Designing a minibinder against a bacterial transposase

The target is a bacterial IS116/IS110/IS902 transposase C-terminal domain-containing protein, or one domain of it: MRYPYEELLTVAGIGKILGITIMLETGDINRFPTVSDYSSYCRCVSSKKISNGKKKGEGNKKNGNKYLAWAYVEAANFMRRYSTPARSWHQRKASKTNKIVAIKALSNKIARACYFIIKDQKPFDPKKLFQ

The starting design is a 92-residue minibinder: SMLLAMDEAFKEIRKIAKRAGSKGMMKYVNAFYEKRSEFKDPNAKLTKDELSEFIVIVYNLEKVVAKSDVLKEMKPLLDRVPEALLNYVLSQ

This is the structural model for those sequences.
């Protein structure tokens, strides 16, 4: 079974280069039993920007992947610039929070969508991203 | 090999970036050579993270070039690098 690289490229903001990173650093999607396991590994939900309470213990982000985190933030930045639904969603989220929290939240939505794109081997459905 | 293919492209990319006088482009050209120097064997087997380091450099260079007056000249050279990377990754 081939890796669903071309399906990843159907996401606005995931071009050839980011698609290579996602394929390479994700590997076999089945090592992530749930979508939340995957998004946590992408560090898309780990942006507790002001968590002054440093996590107890050392190495608190023990299984994160900085390259996936980077890739999904870059995809989110592209999507908010070139997709009207994504831009509107980002603006609404930013007004309730701030621009940094909003971009991380959008990147988390994209990572979660990509989990199912890879797992189900189906192209992106933009209608499902924002409902 | 992927490393040699990238070398060939970056040789010309560097000439164009220097001629353009772009500090932004040279930042990523220099980052490429810095990372490239870590691999003496042109057929070295790279880890996922090592490949991803090259990918980040290429991605950021493409962004700088996209806003530049040398895009037309640079794009065919840059397009060869993602193709080499993809071919390598798919061959693993």
């Amino acid at each position: 079974m081939r890796y669903p690289y071309e399906e990843l490229l159907t996401v606005a903001g995931i071009g050839k280069i980011l698609g290579i990173t996602i394929m390479l650093e994700t590997g076999d999607i089945n090592r992530f039993p749930t979508v939340s396991d995957y998004s946590s590994y992408c560090r898309c939900v780990s942006s507790k920007k002001i968590s002054n309470g440093k996590k107890k213990g050392e190495g608190n982000k023990k299984n994160g992947n900085k390259y996936l985190a980077w890739a999904y933030v870059e995809a989110a930045n592209f999507m908010r610039r070139y997709s009207t639904p994504a831009r509107s969603w980002h603006q609404r989220k930013a007004s309730k929070t701030n621009k940094i929290v909003a971009i991380k939240a959008l990147s988390n939505k994209i990572a979660r969508a990509c989990y199912f794109i890879i797992k189900d081997q189906k192209p992106f459905d933009p209608k499902k991203l924002f409902q | 090999s992927m490393l040699l293919a990238m070398d060939e492209a970056f040789k010309e990319i560097r000439k164009i970036a220097k001629r353009a006088g772009s500090k932004g482009m040279m930042k990523y050209v220099n980052a490429f050579y810095e990372k490239r120097s870590e691999f003496k064997d042109p057929n070295a087997k790279l880890t996922k993270d090592e490949l991803s380091e090259f990918i980040v450099i290429v991605y950021n260079l493409e962004k700088v070039v996209a806003k530049s007056d040398v895009l037309k000249e640079m794009k065919p050279l840059l397009d060869r690098v993602p193709e080499a990377l993809l071919n390598y990754v798919l061959s693993q």

The target's site is helical, with a greasy stretch (Ile17, Leu18, Ile20, Met23, Leu24), the aromatics Tyr67 and Trp70, and charged residues including Lys16, Glu25 and Glu74. The binder meets it with helices 3 and 4. All structures and outcomes here are computed, not measured. Each step makes substitutions in the current lead, the best design so far.

Problem: True or false: Asp49→Arg with Val58→Ser strengthens predicted binding.

Solution: False; it gets far weaker. On helix 3, Arg49 still lies against target Tyr67 and removes a negative charge near target Glu25, while position 58 only grazes target Ile17 either way. The contacts don't explain the loss.

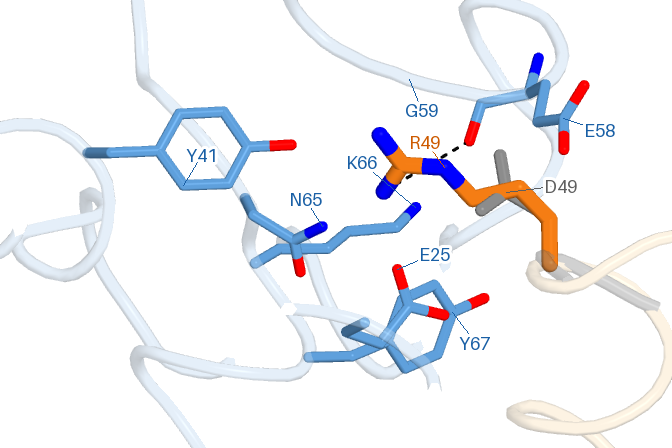
Asp49→Arg, with the old side chain gray, the new one orange, and target residues including Glu25 and Tyr67 blue. Here and below, any dashes link polar atoms that lie close in one sampled model; only those that persist from model to model count as bonds in the text.

Problem: Compare the Glu53→Val, Glu62→Ser variant with the current lead: which is predicted to bind more tightly?

Solution: The lead, by far. Its Glu53 hydrogen-bonds to target Tyr67, and its Glu62 rests on target Ile17. The variant cannot be placed reliably, so its contacts are unknown.

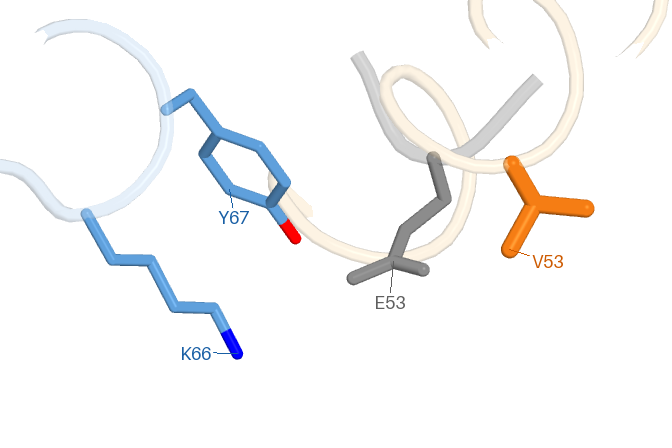
Glu53→Val, overlaid on the lead's pose beside target Lys66 and Tyr67.

Problem: Does the Val56→Tyr variant gain or lose predicted affinity?

Solution: It loses affinity. Val56, on helix 3, touches both Tyr67 and Trp70 of the target, whereas tyrosine keeps only Trp70. A compact side chain probably fits better against this aromatic pair.

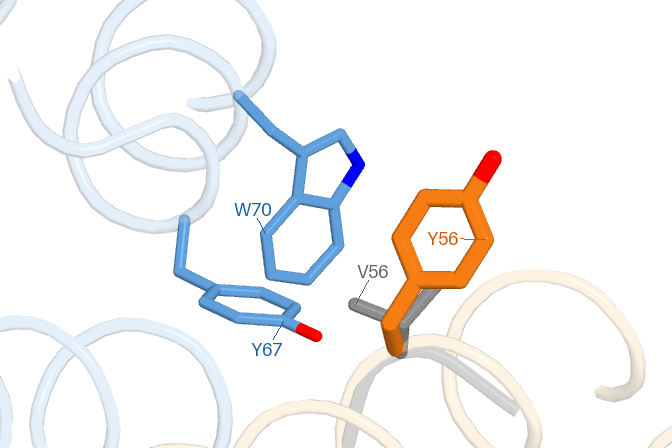
Val56→Tyr beside target Tyr67 and Trp70.

Problem: True or false: Tyr59→Met with Leu86→Phe improves modelled binding.

Solution: False; it weakens greatly, and no reliable pose emerges. In the lead, Tyr59 on helix 3 lies against target Ile17, Leu18 and Trp70 and hydrogen-bonds to target Glu74, while Leu86 on helix 4 meets target Tyr5 and Ile20. Methionine lacks tyrosine's ring and hydroxyl, though either substitution could be responsible.

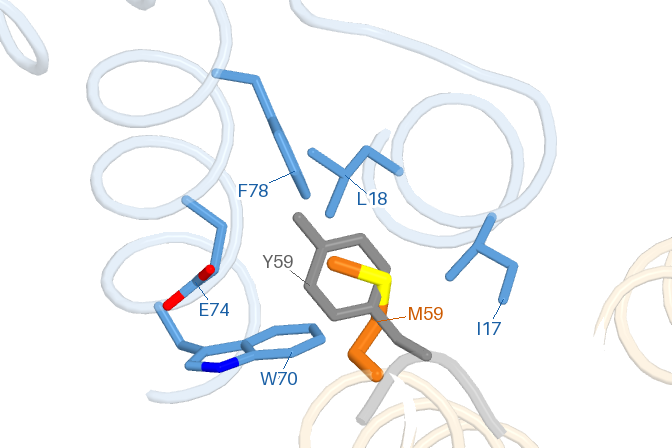
Tyr59→Met among target Ile17, Leu18, Trp70 and Glu74.

Problem: Which is expected to bind more tightly, the Asp49→Met, Glu53→Phe variant or the current lead?

Solution: The lead, by a wide margin. Both acidic residues sit against target Tyr67, but their replacements hardly reach it, and Glu53's hydrogen bond disappears. Greasier side chains seem to offer little unless they actually pack.

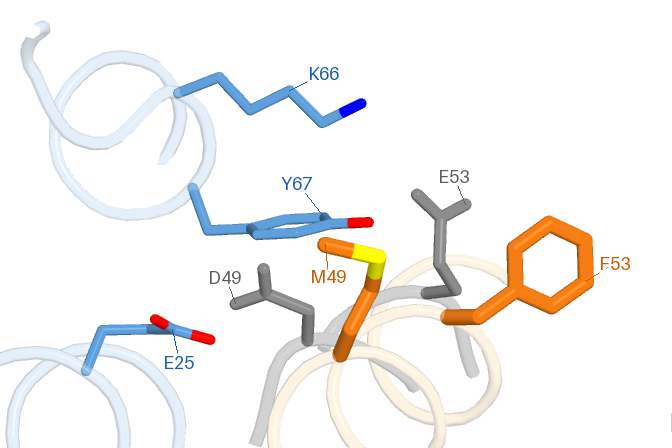
Asp49→Met and Glu53→Phe near target Glu25, Lys66 and Tyr67.

Problem: Does Lys48→Asn with Asp49→Tyr raise or lower predicted affinity?

Solution: It lowers it sharply. Asn48 gains a hydrogen bond to the backbone of target Leu24, and Tyr49 touches target Lys66 and Tyr67. However, position 48 leaves target Glu25, and binder Glu53 lets go of Tyr67. Those losses may outweigh the gains.

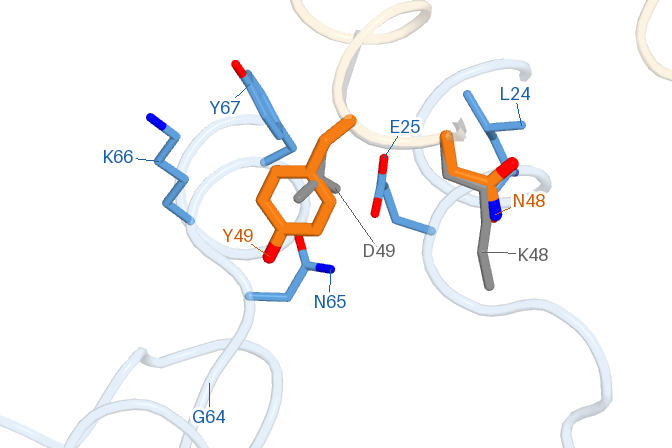
Lys48→Asn and Asp49→Tyr with target Leu24, Glu25, Lys66 and Tyr67.

Problem: True or false: Phe32→Tyr with Lys48→Arg strengthens predicted binding.

Solution: True, it improves, and both substitutions enter the current lead. Arg48 keeps lysine's packing against target Leu24 and Glu25 and adds a salt bridge to Glu25, although binder Glu53 slips away from target Tyr67. Position 32, on helix 2, makes no lasting target contact. Arginine's broad charged tip pairs well with carboxylates, making it the likelier cause, but this step doesn't isolate it.

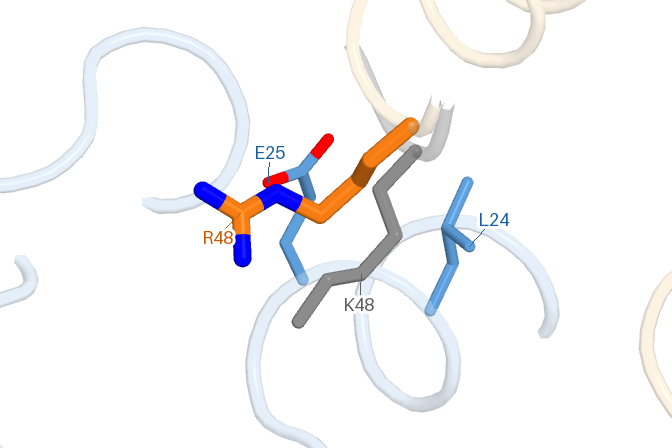
Lys48→Arg beside target Leu24 and Glu25.

Problem: Compare Tyr59→Ile with the current lead: which has the tighter computed binding?

Solution: The lead, by far; the variant finds no dependable pose. Isoleucine cannot hydrogen-bond to target Glu74 and is probably too short to span target Ile17, Leu18 and Trp70. This time the loss traces to position 59 alone.

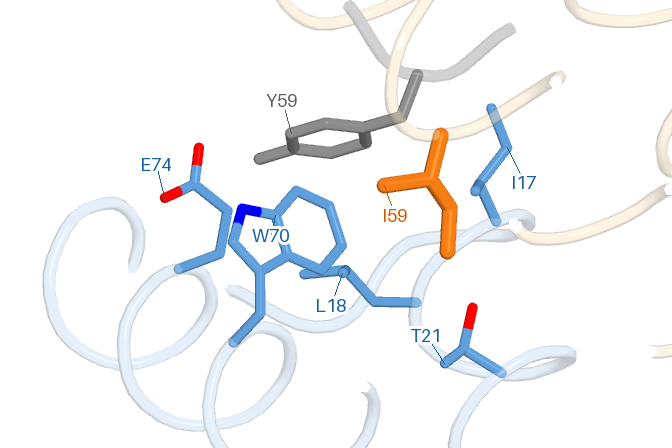
Tyr59→Ile among target Ile17, Leu18, Trp70 and Glu74.

Problem: Does the Pro82→Leu, Leu86→Tyr variant gain or lose predicted affinity?

Solution: It loses a great deal. On helix 4, Leu82 still touches target Ile17, and Tyr86 keeps target Tyr5 and Ile20 while adding Met23. The contacts give no clear reason, though the extra bulk may fit poorly.

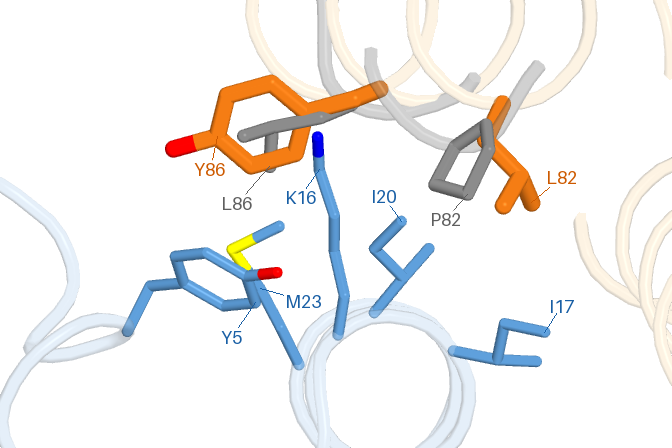
Pro82→Leu and Leu86→Tyr with target Tyr5, Ile17, Ile20 and Met23.

Problem: True or false: Arg48→Phe tightens modelled binding.

Solution: False; it gets much weaker. Phenylalanine still lies on target Leu24 but gives up both the packing and the salt bridge with target Glu25. That supports a role for the charge pair.

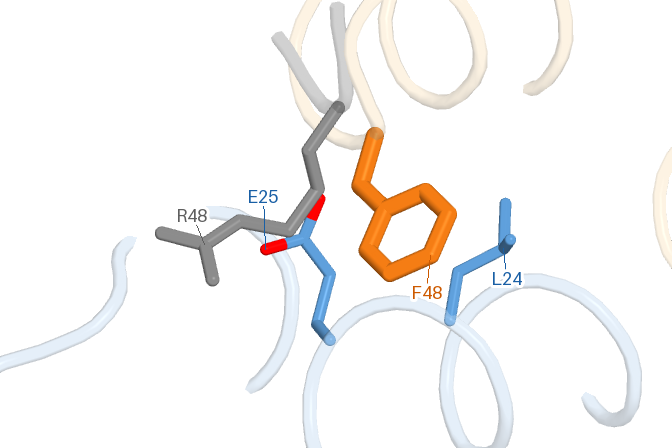
Arg48→Phe beside target Leu24 and Glu25.

Problem: Which is predicted to bind more tightly, the Ser52→Thr, Leu86→Ala variant or the current lead?

Solution: The lead, by a long way. Thr52 preserves serine's hydrogen bond to target Glu25 and contact with target Tyr67, and Ala86 still reaches target Tyr5 and Ile20. Alanine may bury less surface, or branched threonine may strain helix 3, but the contacts don't settle it.

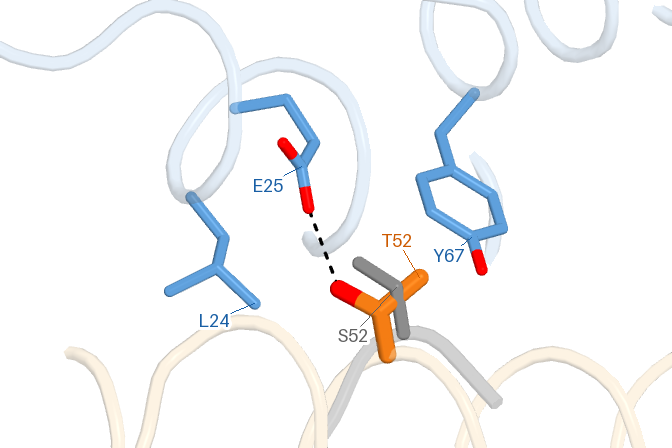
Ser52→Thr with target Leu24, Glu25 and Tyr67.

Problem: Does Val56→Phe raise or lower computed affinity?

Solution: It lowers it steeply. Like tyrosine earlier, phenylalanine holds on to target Trp70 and loses target Tyr67. Both rings behave similarly, which suggests a problem of size or shape.

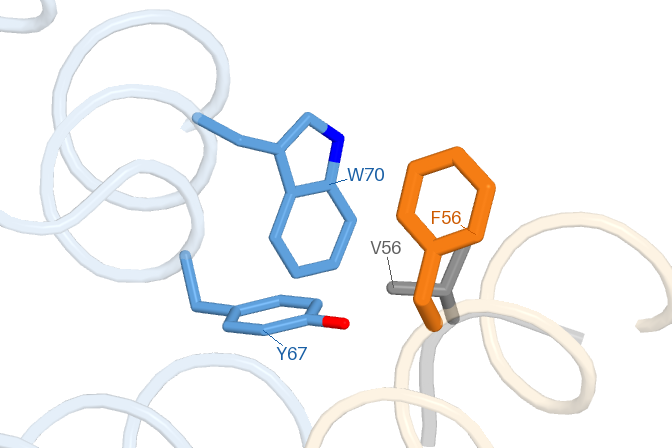
Val56→Phe beside target Tyr67 and Trp70.

Problem: True or false: Glu62→Ser alone strengthens predicted binding.

Solution: False; it is essentially unchanged, and the lead stays. Serine only brushes target Ile17, so glutamate's contact there looks dispensable. This hints that Glu53→Val, or the combination, caused the earlier drop, although the lead has since changed.

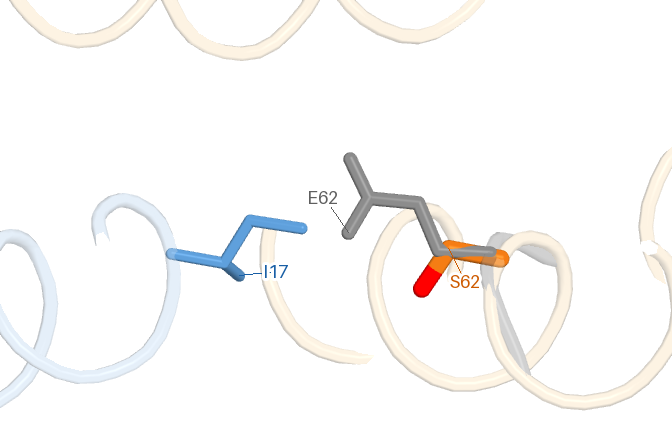
Glu62→Ser near target Ile17.

Problem: Compare the Glu53→Met, Val89→Phe variant with the current lead: which is expected to bind more tightly?

Solution: The lead, by far. Position 53 scarcely meets target Tyr67 either way, and Phe89 keeps valine's contacts with target Met23 and Leu24. Nearby, binder Leu86 shifts from target Ile20 to Met23, which binder Leu90 loses. The larger ring may be unseating helix 4.

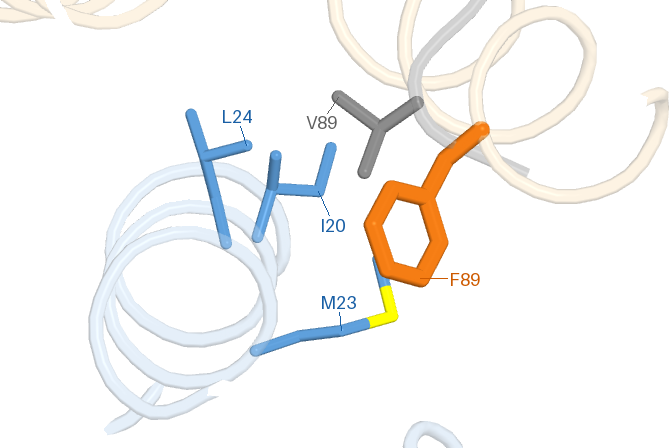
Val89→Phe with target Ile20, Met23 and Leu24.

Problem: Does the Pro82→Ala variant gain or lose predicted affinity?

Solution: It gains affinity and becomes the current lead. Proline rests on target Ile17, whereas alanine only skims target Lys16, Ile17 and Ile20. Elsewhere, binder Asp79 forms a salt bridge with Lys16, and binder Ile55 settles against Ile20. A small, helix-friendly residue may let helix 4 sit better, in a way bulkier leucine might not.

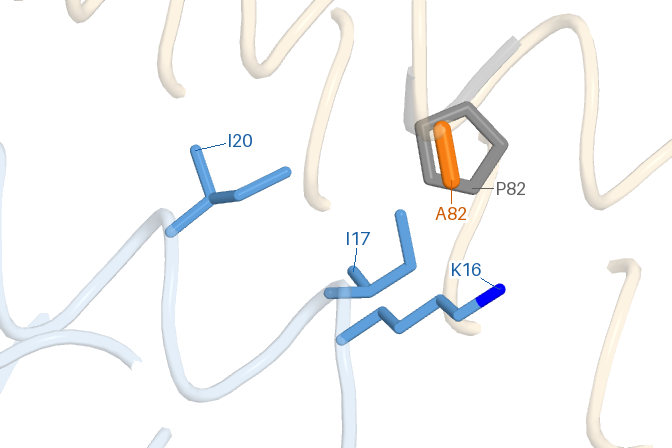
Pro82→Ala near target Lys16, Ile17 and Ile20.

Problem: True or false: Ile55→Leu strengthens modelled binding.

Solution: True, it improves, and Leu55 joins the current lead. Isoleucine at this helix 3 position contacts target Ile20, while leucine also reaches target Ile17 and Thr21. The two are the same size, so branching farther from the backbone probably matches this surface better.

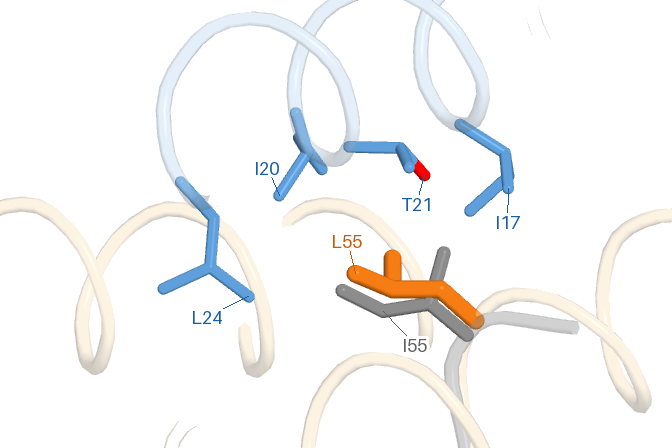
Ile55→Leu among target Ile17, Ile20, Thr21 and Leu24.

Problem: Which is predicted to bind more tightly, the Leu90→Lys variant or the current lead?

Solution: Neither; they look equivalent, and Leu90 stays. Near the end of helix 4, leucine leans on target Met23, which lysine hardly touches. That contact appears to contribute little.

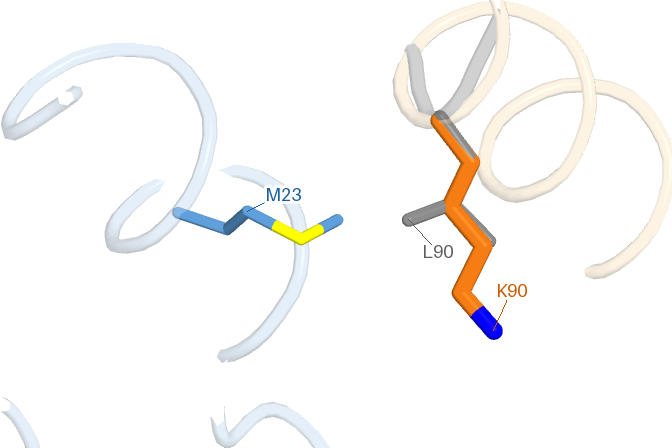
Leu90→Lys beside target Met23.

Problem: Does Asp79→Ser with Leu90→Gly raise or lower predicted affinity?

Solution: Neither; it is about the same, and the lead stays. Ser79 replaces the salt bridge to target Lys16 with a hydrogen bond, which may compensate, and Gly90 gives up target Met23.

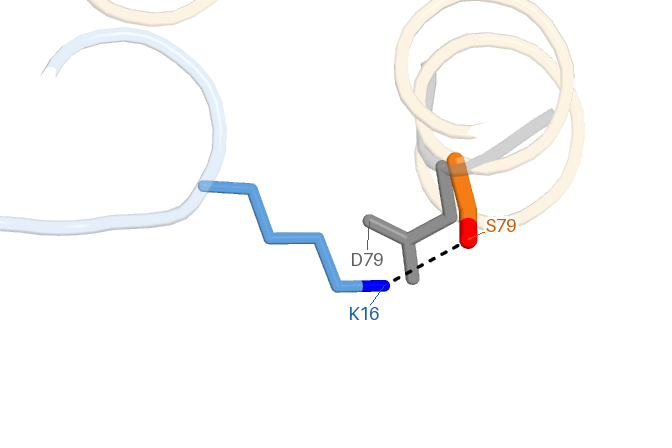
Asp79→Ser beside target Lys16.

The best design carries Phe32→Tyr, Lys48→Arg, Ile55→Leu and Pro82→Ala. It is predicted to bind far better than the start, with a confidently modelled interface.

Its sequence is: SMLLAMDEAFKEIRKIAKRAGSKGMMKYVNAYYEKRSEFKDPNAKLTRDELSEFLVIVYNLEKVVAKSDVLKEMKPLLDRVAEALLNYVLSQ

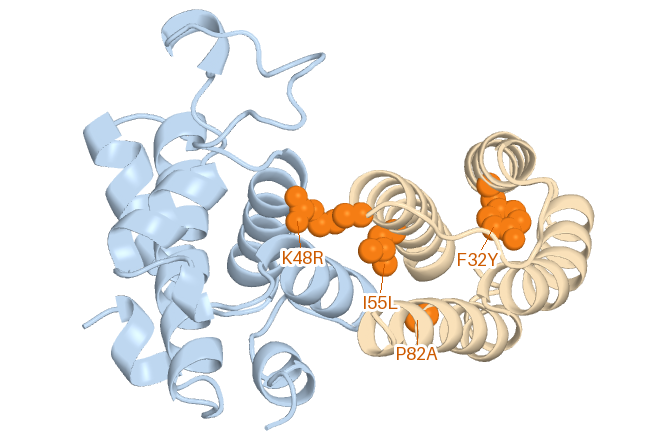
The final complex, with the target pale blue, the binder pale orange and the substituted side chains as orange spheres.

So what does this target want? The predictions favor an interface carried by binder helix 3. That means arginine at 48 to pair with target Glu25, leucine at 55 against target Ile17, Ile20 and Thr21, and compact valine at 56 against target Tyr67 and Trp70. Tyrosine at 59 supplies both a ring for packing and a hydroxyl for target Glu74. Binder Ser52 adds a hydrogen bond to Glu25, and Lys63, never varied, a salt bridge to Glu74.

On helix 4, the predictions favor alanine at 82, with Leu86 and Val89 retained against the target's greasy stretch. Binder positions 62, 79 and 90 look tolerant. The clearest things to avoid are aromatic rings at 48 or 56 and the loss of Tyr59. Substitutions at 49, 52, 53, 58, 86 and 89 also fare badly, but come only in pairs, so their individual costs remain uncertain.